Reshaping a nanobody against a viral minor tail protein

A tyrosine on one strand of the target, a viral minor tail protein, lies where all three binding loops of a nanobody meet. Its ring offers a surface to lean on, and its hydroxyl can form hydrogen bonds. Every structure and binding effect described here is computed rather than measured, and may be mistaken.

Target sequence: MSVSINIGHTPNYATVYVGSLRLEFSYQTVIAFYGPDDSAVSVNAWGPTTGKHLNRVDGGDKANRVERDEFTRRLDAQLSKIGLS

Starting nanobody: QVQLVESGGGLVQAGDSLRVSCAGSGFTFSMAGLGWFRQAPGKEREFVASIYNKENINYADSVRGRFTISRDNAESMMYLQMNSLKPEDTAVYYCAAARWPPDDVENLSEYHYWGQGTQVTVSS

Co-folded model of the target and the binder:
Amino acid sequence: MSVSINIGHTPNYATVYVGSLRLEFSYQTVIAFYGPDDSAVSVNAWGPTTGKHLNRVDGGDKANRVERDEFTRRLDAQLSKIGLS
Amino acid sequence: QVQLVESGGGLVQAGDSLRVSCAGSGFTFSMAGLGWFRQAPGKEREFVASIYNKENINYADSVRGRFTISRDNAESMMYLQMNSLKPEDTAVYYCAAARWPPDDVENLSEYHYWGQGTQVTVSS
């Protein structure tokens, strides 16, 4: 299983690849994931900077964002599929 | 099972407009990086256009200003509006999808799913 990180020009924003899973981080928190079976973007439960990071991910399509409890449950399911939770 | 199905191809005259469509199923369409590629007889498959969201849309130089890519996530559809068509636009047009936004939108290997193609023929 390969793991890599891409840190671009956007402060406190990083993309992490873990096998077949791609994760978007705002600071130390996963705000979006792209998995083999499921993908989601979180609602903004933080402040304006994370709001900008989220807009970078989905262009501001807030209607399709997922509440934190559901987001975390679905992310954990994808992590479990690749052996990390 | 993942499917991408193109439609809307046909025979038109130079200067005409044509719209091709791609229906996607079996994956998270709204989070996919989407693209159109084309292949003329005897040539390599080449990039035409890509879309992730309204702030991430790309075009090959040969089609910029004439073609418009769009997507409708609610209907799981991608479109390519082709205006001012030229005989050199004659090709099979392929729909492609990546499970996440590609780093290099023109690189065929970054796209995980492909349609069977739809023929567009532009007569002079």

Numbering runs sequentially along each chain, with no antibody scheme. That tyrosine is target Tyr34, initially touched by binder Met31 in CDR1, Tyr52 in CDR2, and Trp100 and Pro101 in CDR3. Each mutant makes one substitution in the incumbent, the best binder so far, and is compared with it.

Q: Is Arg99→Gly, in CDR3, predicted to improve binding?

A: No, it makes predicted binding much worse. The arginine hydrogen-bonds to the backbone of target Ser20. Glycine has no side chain to offer and probably loosens the loop, and the mutant cannot be placed reliably on the target.

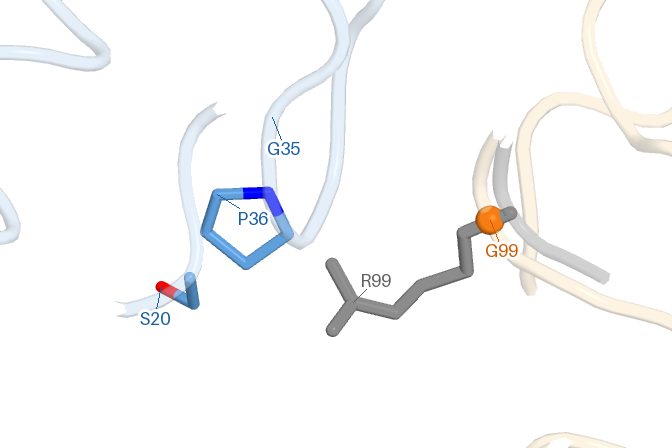
Arg99→Gly beside target Ser20, Gly35 and Pro36, with the old side chain gray, the new residue orange and the target blue. In every panel, a dashed line is a polar contact in that particular model; a bond that most other predictions lack is treated as absent in the text.

Q: What would you expect Met31→Tyr to do to binding strength?

A: Probably weaken it greatly. The flexible methionine nestles against target Tyr34, Ser39, Ala40 and Val41. The mutant has no dependable pose, suggesting that a rigid ring cannot fit this spot.

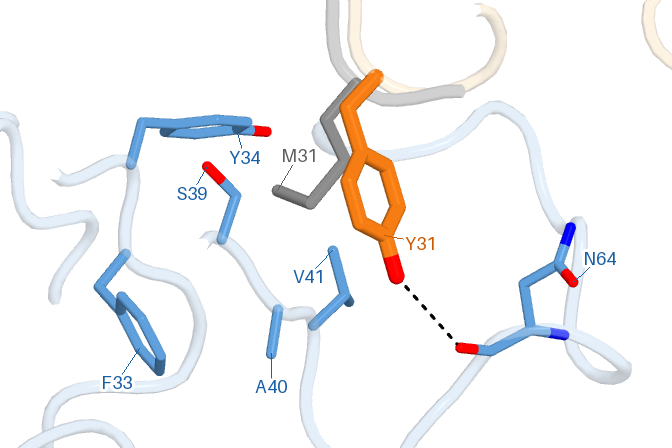
Met31→Tyr with target Tyr34, Ser39, Ala40 and Val41.

Q: How does predicted affinity change with Tyr52→Phe?

A: It falls. The binder's tyrosine hydrogen-bonds to target Tyr34 and the backbone of Val57. Phenylalanine lacks the hydroxyl, which may explain why the mutant's placement becomes uncertain.

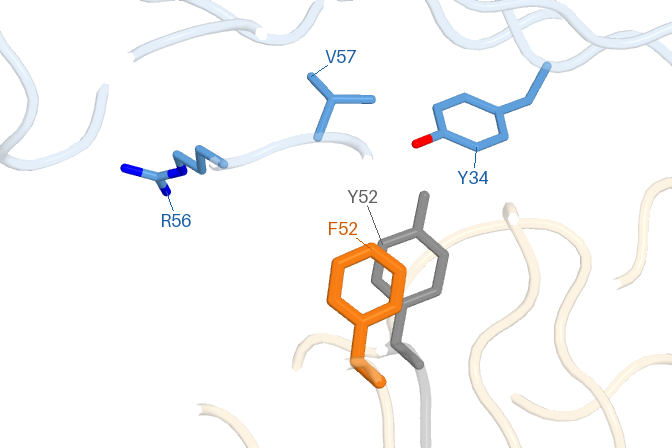
Tyr52→Phe near target Tyr34, Arg56 and Val57.

Q: Does Asn53→Gln, in CDR2, improve modelled binding?

A: No, it worsens it. The asparagine only grazes target Asp58 and Gly59, and the longer amide yields no trustworthy pose. Such faint contacts do not explain the loss.

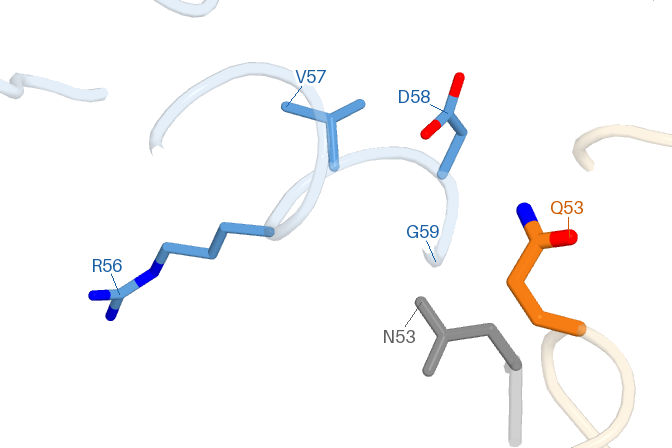
Asn53→Gln near target Val57, Asp58 and Gly59.

Q: What should we expect from Trp100→Phe?

A: Probably much weaker binding. The tryptophan rests against target Tyr17, Arg22 and Tyr34. The mutant finds no convincing pose, so a smaller ring seems unable to span this patch.

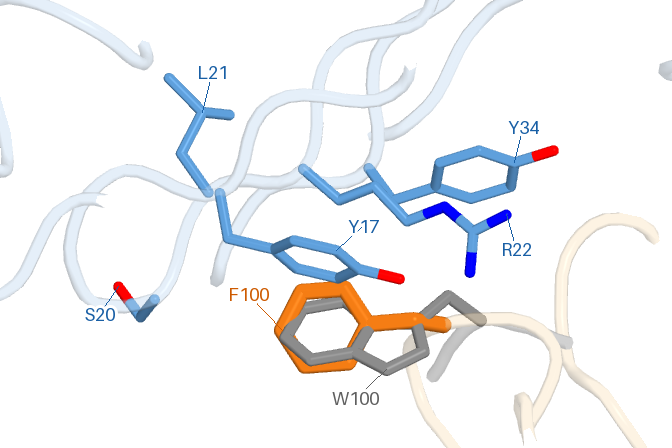
Trp100→Phe with target Tyr17, Arg22 and Tyr34.

Q: Describe the change in predicted affinity from Trp100→Glu.

A: It falls steeply. Glutamate could in principle pair with target Arg22, but no reliable complex emerges. As with phenylalanine, the likely cost is the loss of tryptophan's broad face.

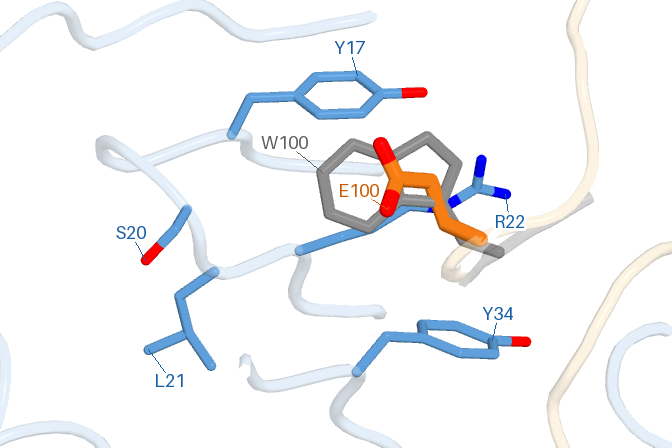
Trp100→Glu, laid onto the earlier design's pose, with target Tyr17, Arg22 and Tyr34.

Q: Is Arg99→Lys predicted to help binding?

A: No, predicted binding is worse. Lysine keeps the charge but lacks the flat guanidinium group of the arginine that bonds to target Ser20, and the pose becomes doubtful. Positive charge alone seems insufficient.

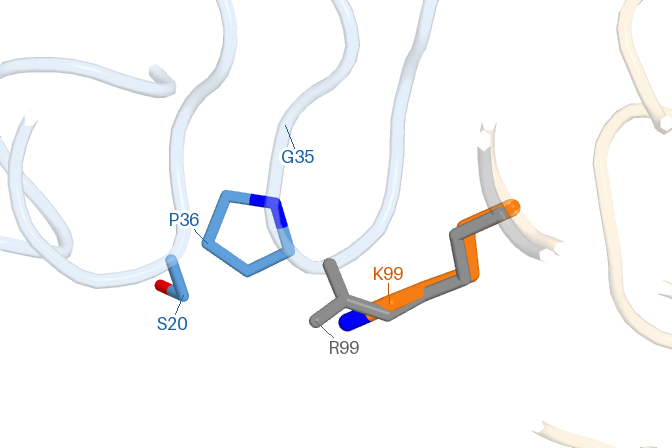
Arg99→Lys beside target Ser20, Gly35 and Pro36.

Q: What would you expect Arg99→Tyr to do?

A: Probably strengthen binding greatly. Tyrosine keeps the hydrogen bond to the target's Ser20 backbone and also lies against Ser20, Tyr34, Gly35 and Pro36, while binder Trp100 gains contact with target Leu21. A ring with a polar tip appears well suited to these largely small, uncharged residues. This mutant becomes the incumbent.

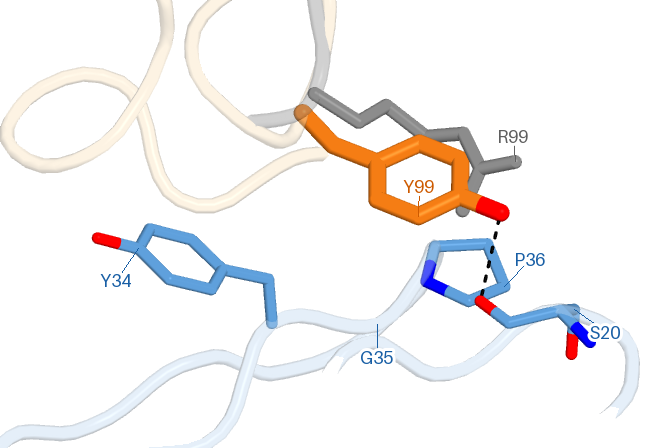
Arg99→Tyr with target Ser20, Tyr34, Gly35 and Pro36.

Q: How does predicted affinity respond to Asn53→Arg?

A: It rises. Where asparagine made only glancing contact, arginine hydrogen-bonds to the backbone of target Val57 and leans on Asp58. Binder Tyr113 gains a hydrogen bond to the target's Pro36 backbone, although binder Tyr52 loses its bond to Val57 and Trp100 its contact with Ser20. Long reach and positive charge, both missing in glutamine, plausibly suit this acidic stretch. Arg53 is carried forward alongside Tyr99.

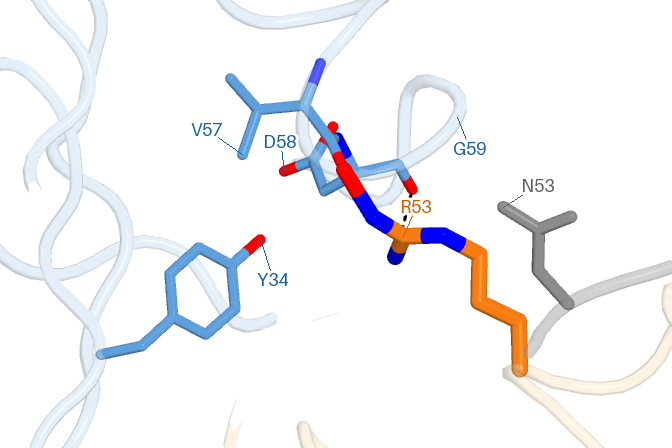
Asn53→Arg with target Val57, Asp58 and Gly59.

Q: Does Phe27→Trp, in CDR1, improve predicted binding?

A: No, it makes it much worse. Phenylalanine brushes target Pro36 and Asp37, whereas tryptophan brushes only Asp37, and binder Met31 loses contact with target Val41. The larger ring may disturb the loop's shape.

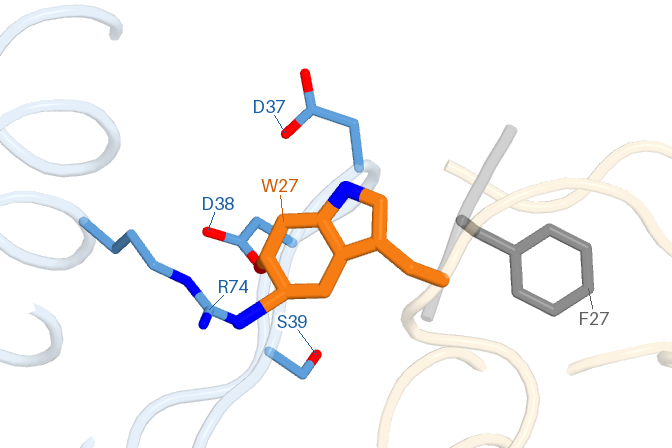
Phe27→Trp, with the old binder laid onto the new pose, near target Asp37, Asp38 and Ser39.

Q: What is Thr28→Asn expected to do to binding?

A: Probably weaken it. Both residues touch target Ser39 and hydrogen-bond to its backbone, and asparagine also reaches Asp38. These contacts do not account for the decline.

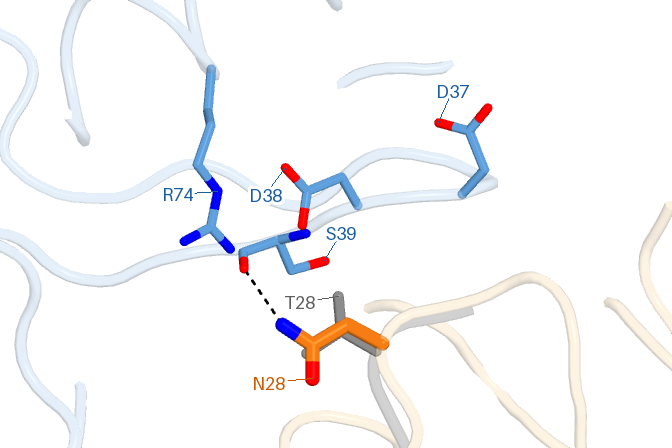
Thr28→Asn with target Asp37, Asp38 and Ser39.

Q: Describe the change in predicted affinity from Tyr52→Phe in the present incumbent.

A: It falls. The tyrosine now only skims target Tyr34 and Val57, but phenylalanine makes no lasting contact, and binder Pro101 no longer rests against target Arg22. The hydroxyl seems useful even without a steady hydrogen bond.

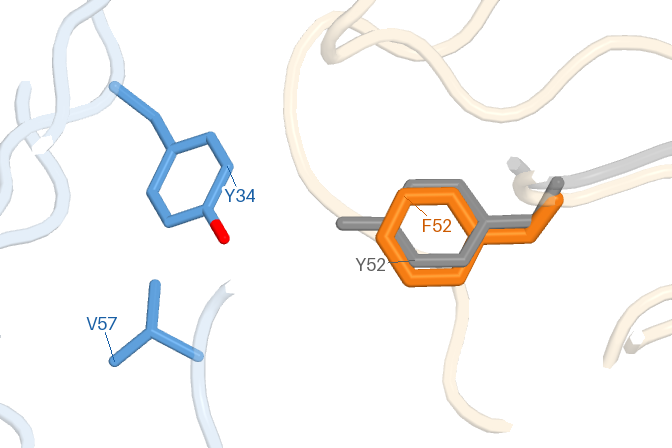
Tyr52→Phe near target Tyr34 and Val57.

Q: Is Ser30→Phe, in CDR1, predicted to improve binding?

A: Yes. Serine has no consistent contact with the target, while phenylalanine reaches Asn64. Binder Arg53 also gains a salt bridge to target Asp61, though binder Pro101 loses its backbone hydrogen bond to target Arg22. The ring probably helps by extending the interface onto unused surface. Phe30 joins Arg53 and Tyr99 in the incumbent.

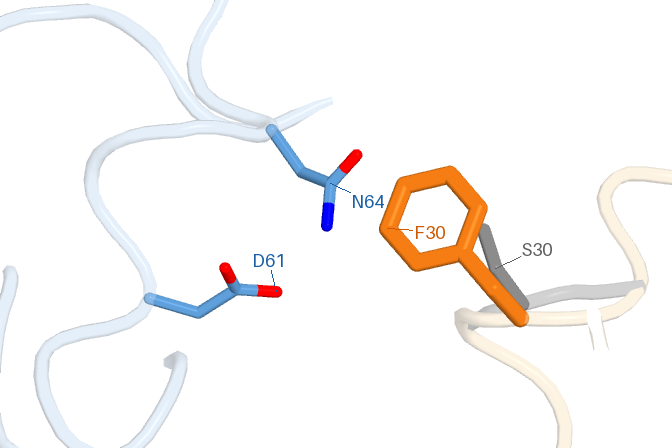
Ser30→Phe with target Asp61 and Asn64.

Q: With Phe30 present, what would you expect of Phe27→Trp?

A: Probably far weaker binding. Tryptophan now presses against target Asp37, where phenylalanine only grazed it and Pro36. The contacts leave the drop unexplained, though strain within the loop remains possible.

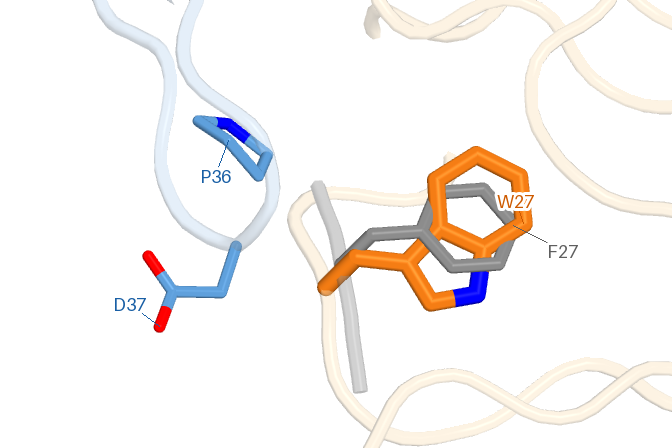
Phe27→Trp beside target Pro36 and Asp37.

Q: How does Gly26→Tyr change predicted affinity?

A: It falls sharply. Glycine lightly touches target Pro36 and Asp37, while tyrosine finds no steady partner. Binder Thr28 loses a hydrogen bond to target Asp38 and its packing with Ser39, and binder Met31 loses target Val41. Pro101 regains its bond to target Arg22, to little avail. CDR1 may need a backbone shape that glycine allows.

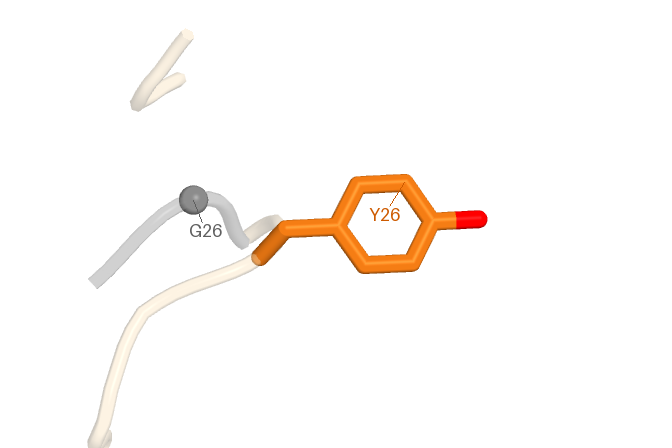
Gly26→Tyr, with no target residue close enough to be drawn.

Q: Does Thr28→Asn improve modelled binding in this incumbent?

A: No, it makes it far worse. Threonine here hydrogen-bonds to target Asp38 as well as the Ser39 backbone. Asparagine touches both residues but keeps only the Ser39 bond, and binder Pro101 loses its packing with target Arg22. The missing Asp38 bond may explain why this loss is larger than the earlier one.

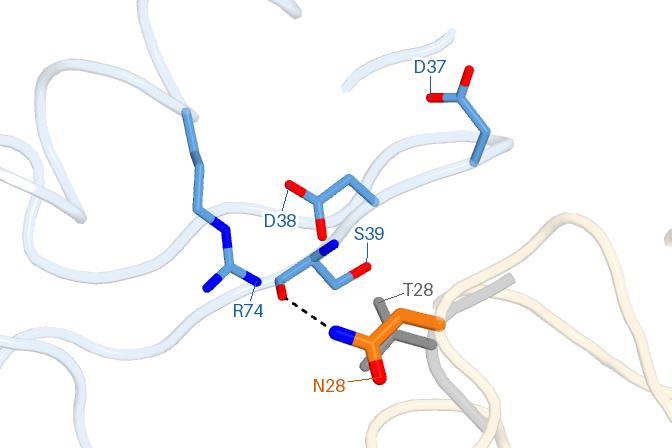
Thr28→Asn near target Asp37, Asp38 and Ser39.

Q: What would you expect Thr28→Phe to do?

A: Probably weaken binding greatly. The ring lies against target Asp38 but forms neither of threonine's hydrogen bonds. Binder Met31 loses target Val41, and binder Tyr113 loses its bond to target Pro36, despite restored bonds from binder Tyr52 and Pro101 to target Tyr34 and Arg22, respectively. This polar turn seems to prefer a compact side chain with a hydroxyl.

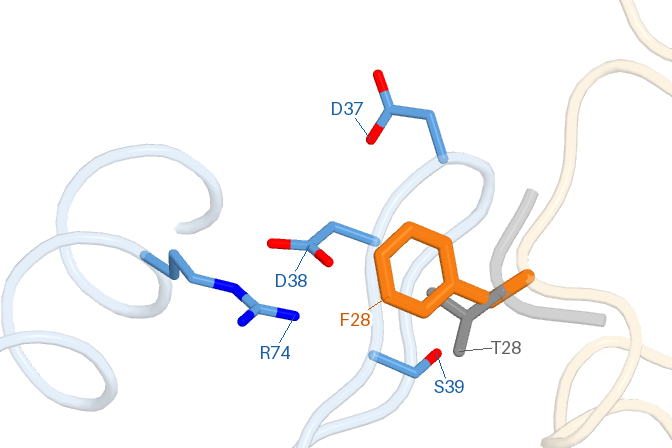
Thr28→Phe with target Asp37, Asp38 and Ser39.

Q: Describe the change in predicted affinity from Tyr99→Arg.

A: It falls. Arginine keeps the hydrogen bond to target Ser20 and touches Ser20 and Pro36, but gives up Tyr34 and Gly35. Binder Tyr52 bonds to target Tyr34 and binder Trp100 reaches target Ser20, yet these gains apparently cannot replace the ring's coverage.

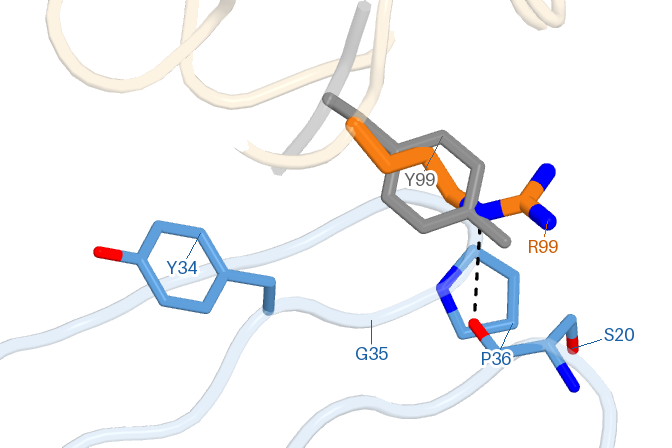
Tyr99→Arg with target Ser20, Tyr34, Gly35 and Pro36.

Q: Is Tyr99→Val predicted to improve binding?

A: No, predicted binding worsens. Valine keeps contact with target Tyr34 and Gly35 but loses Pro36 and Ser20, including the hydrogen bond. Binder Tyr52 and Trp100 make the same gains as in the previous mutant. Arginine and valine each appear to do only part of tyrosine's job.

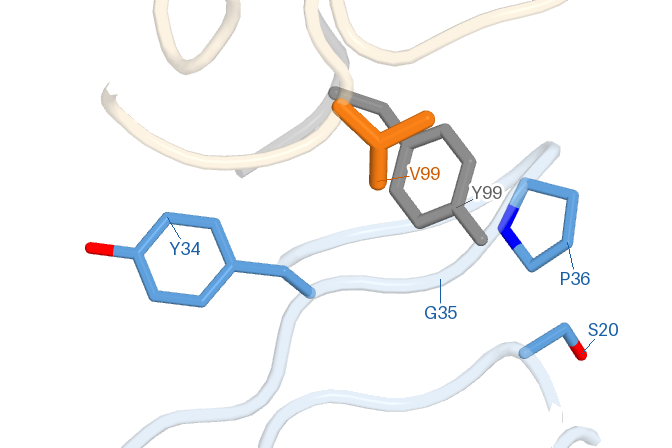
Tyr99→Val with target Ser20, Tyr34, Gly35 and Pro36.

The best design overall carries Ser30→Phe/Asn53→Arg/Arg99→Tyr. It is predicted to bind far better than the starting nanobody, and its interface is modelled with confidence.

Final nanobody: QVQLVESGGGLVQAGDSLRVSCAGSGFTFFMAGLGWFRQAPGKEREFVASIYRKENINYADSVRGRFTISRDNAESMMYLQMNSLKPEDTAVYYCAAAYWPPDDVENLSEYHYWGQGTQVTVSS

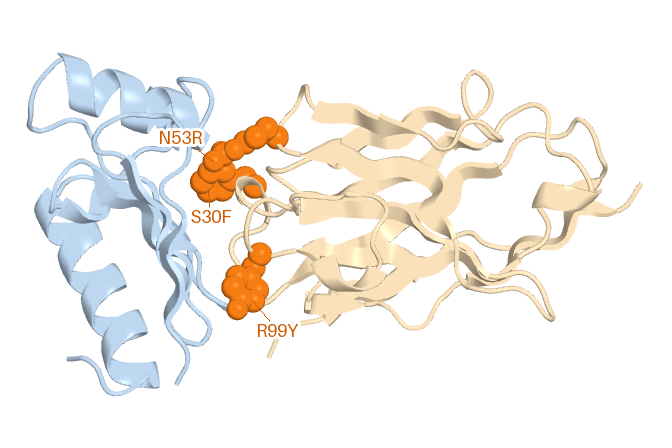
The final complex, with the target pale blue, the binder pale orange and the side chains that differ from the start as orange spheres.

The predictions favor a binder that surrounds target Tyr34 with aromatic and nonpolar side chains. In CDR3, position 99 does best with tyrosine, which covers target Tyr34 to Pro36 while hydrogen-bonding to the Ser20 backbone. Position 100 wants tryptophan's broad ring against target Tyr17, Leu21, Arg22 and Tyr34, with binder Pro101 alongside and binder Tyr113 bonding to the target's Pro36 backbone.

In CDR1, they favor a flexible methionine at 31, a phenylalanine at 30 that reaches target Asn64, and a threonine at 28 that bonds to target Asp38 and Ser39. In CDR2, they favor arginine at 53, facing the target's acidic Asp58 and Asp61. They count against added bulk at binder positions 26, 27, 28 and 31, removing the hydroxyl at 52, shrinking Trp100, and giving up either the ring or the hydrogen bond at 99.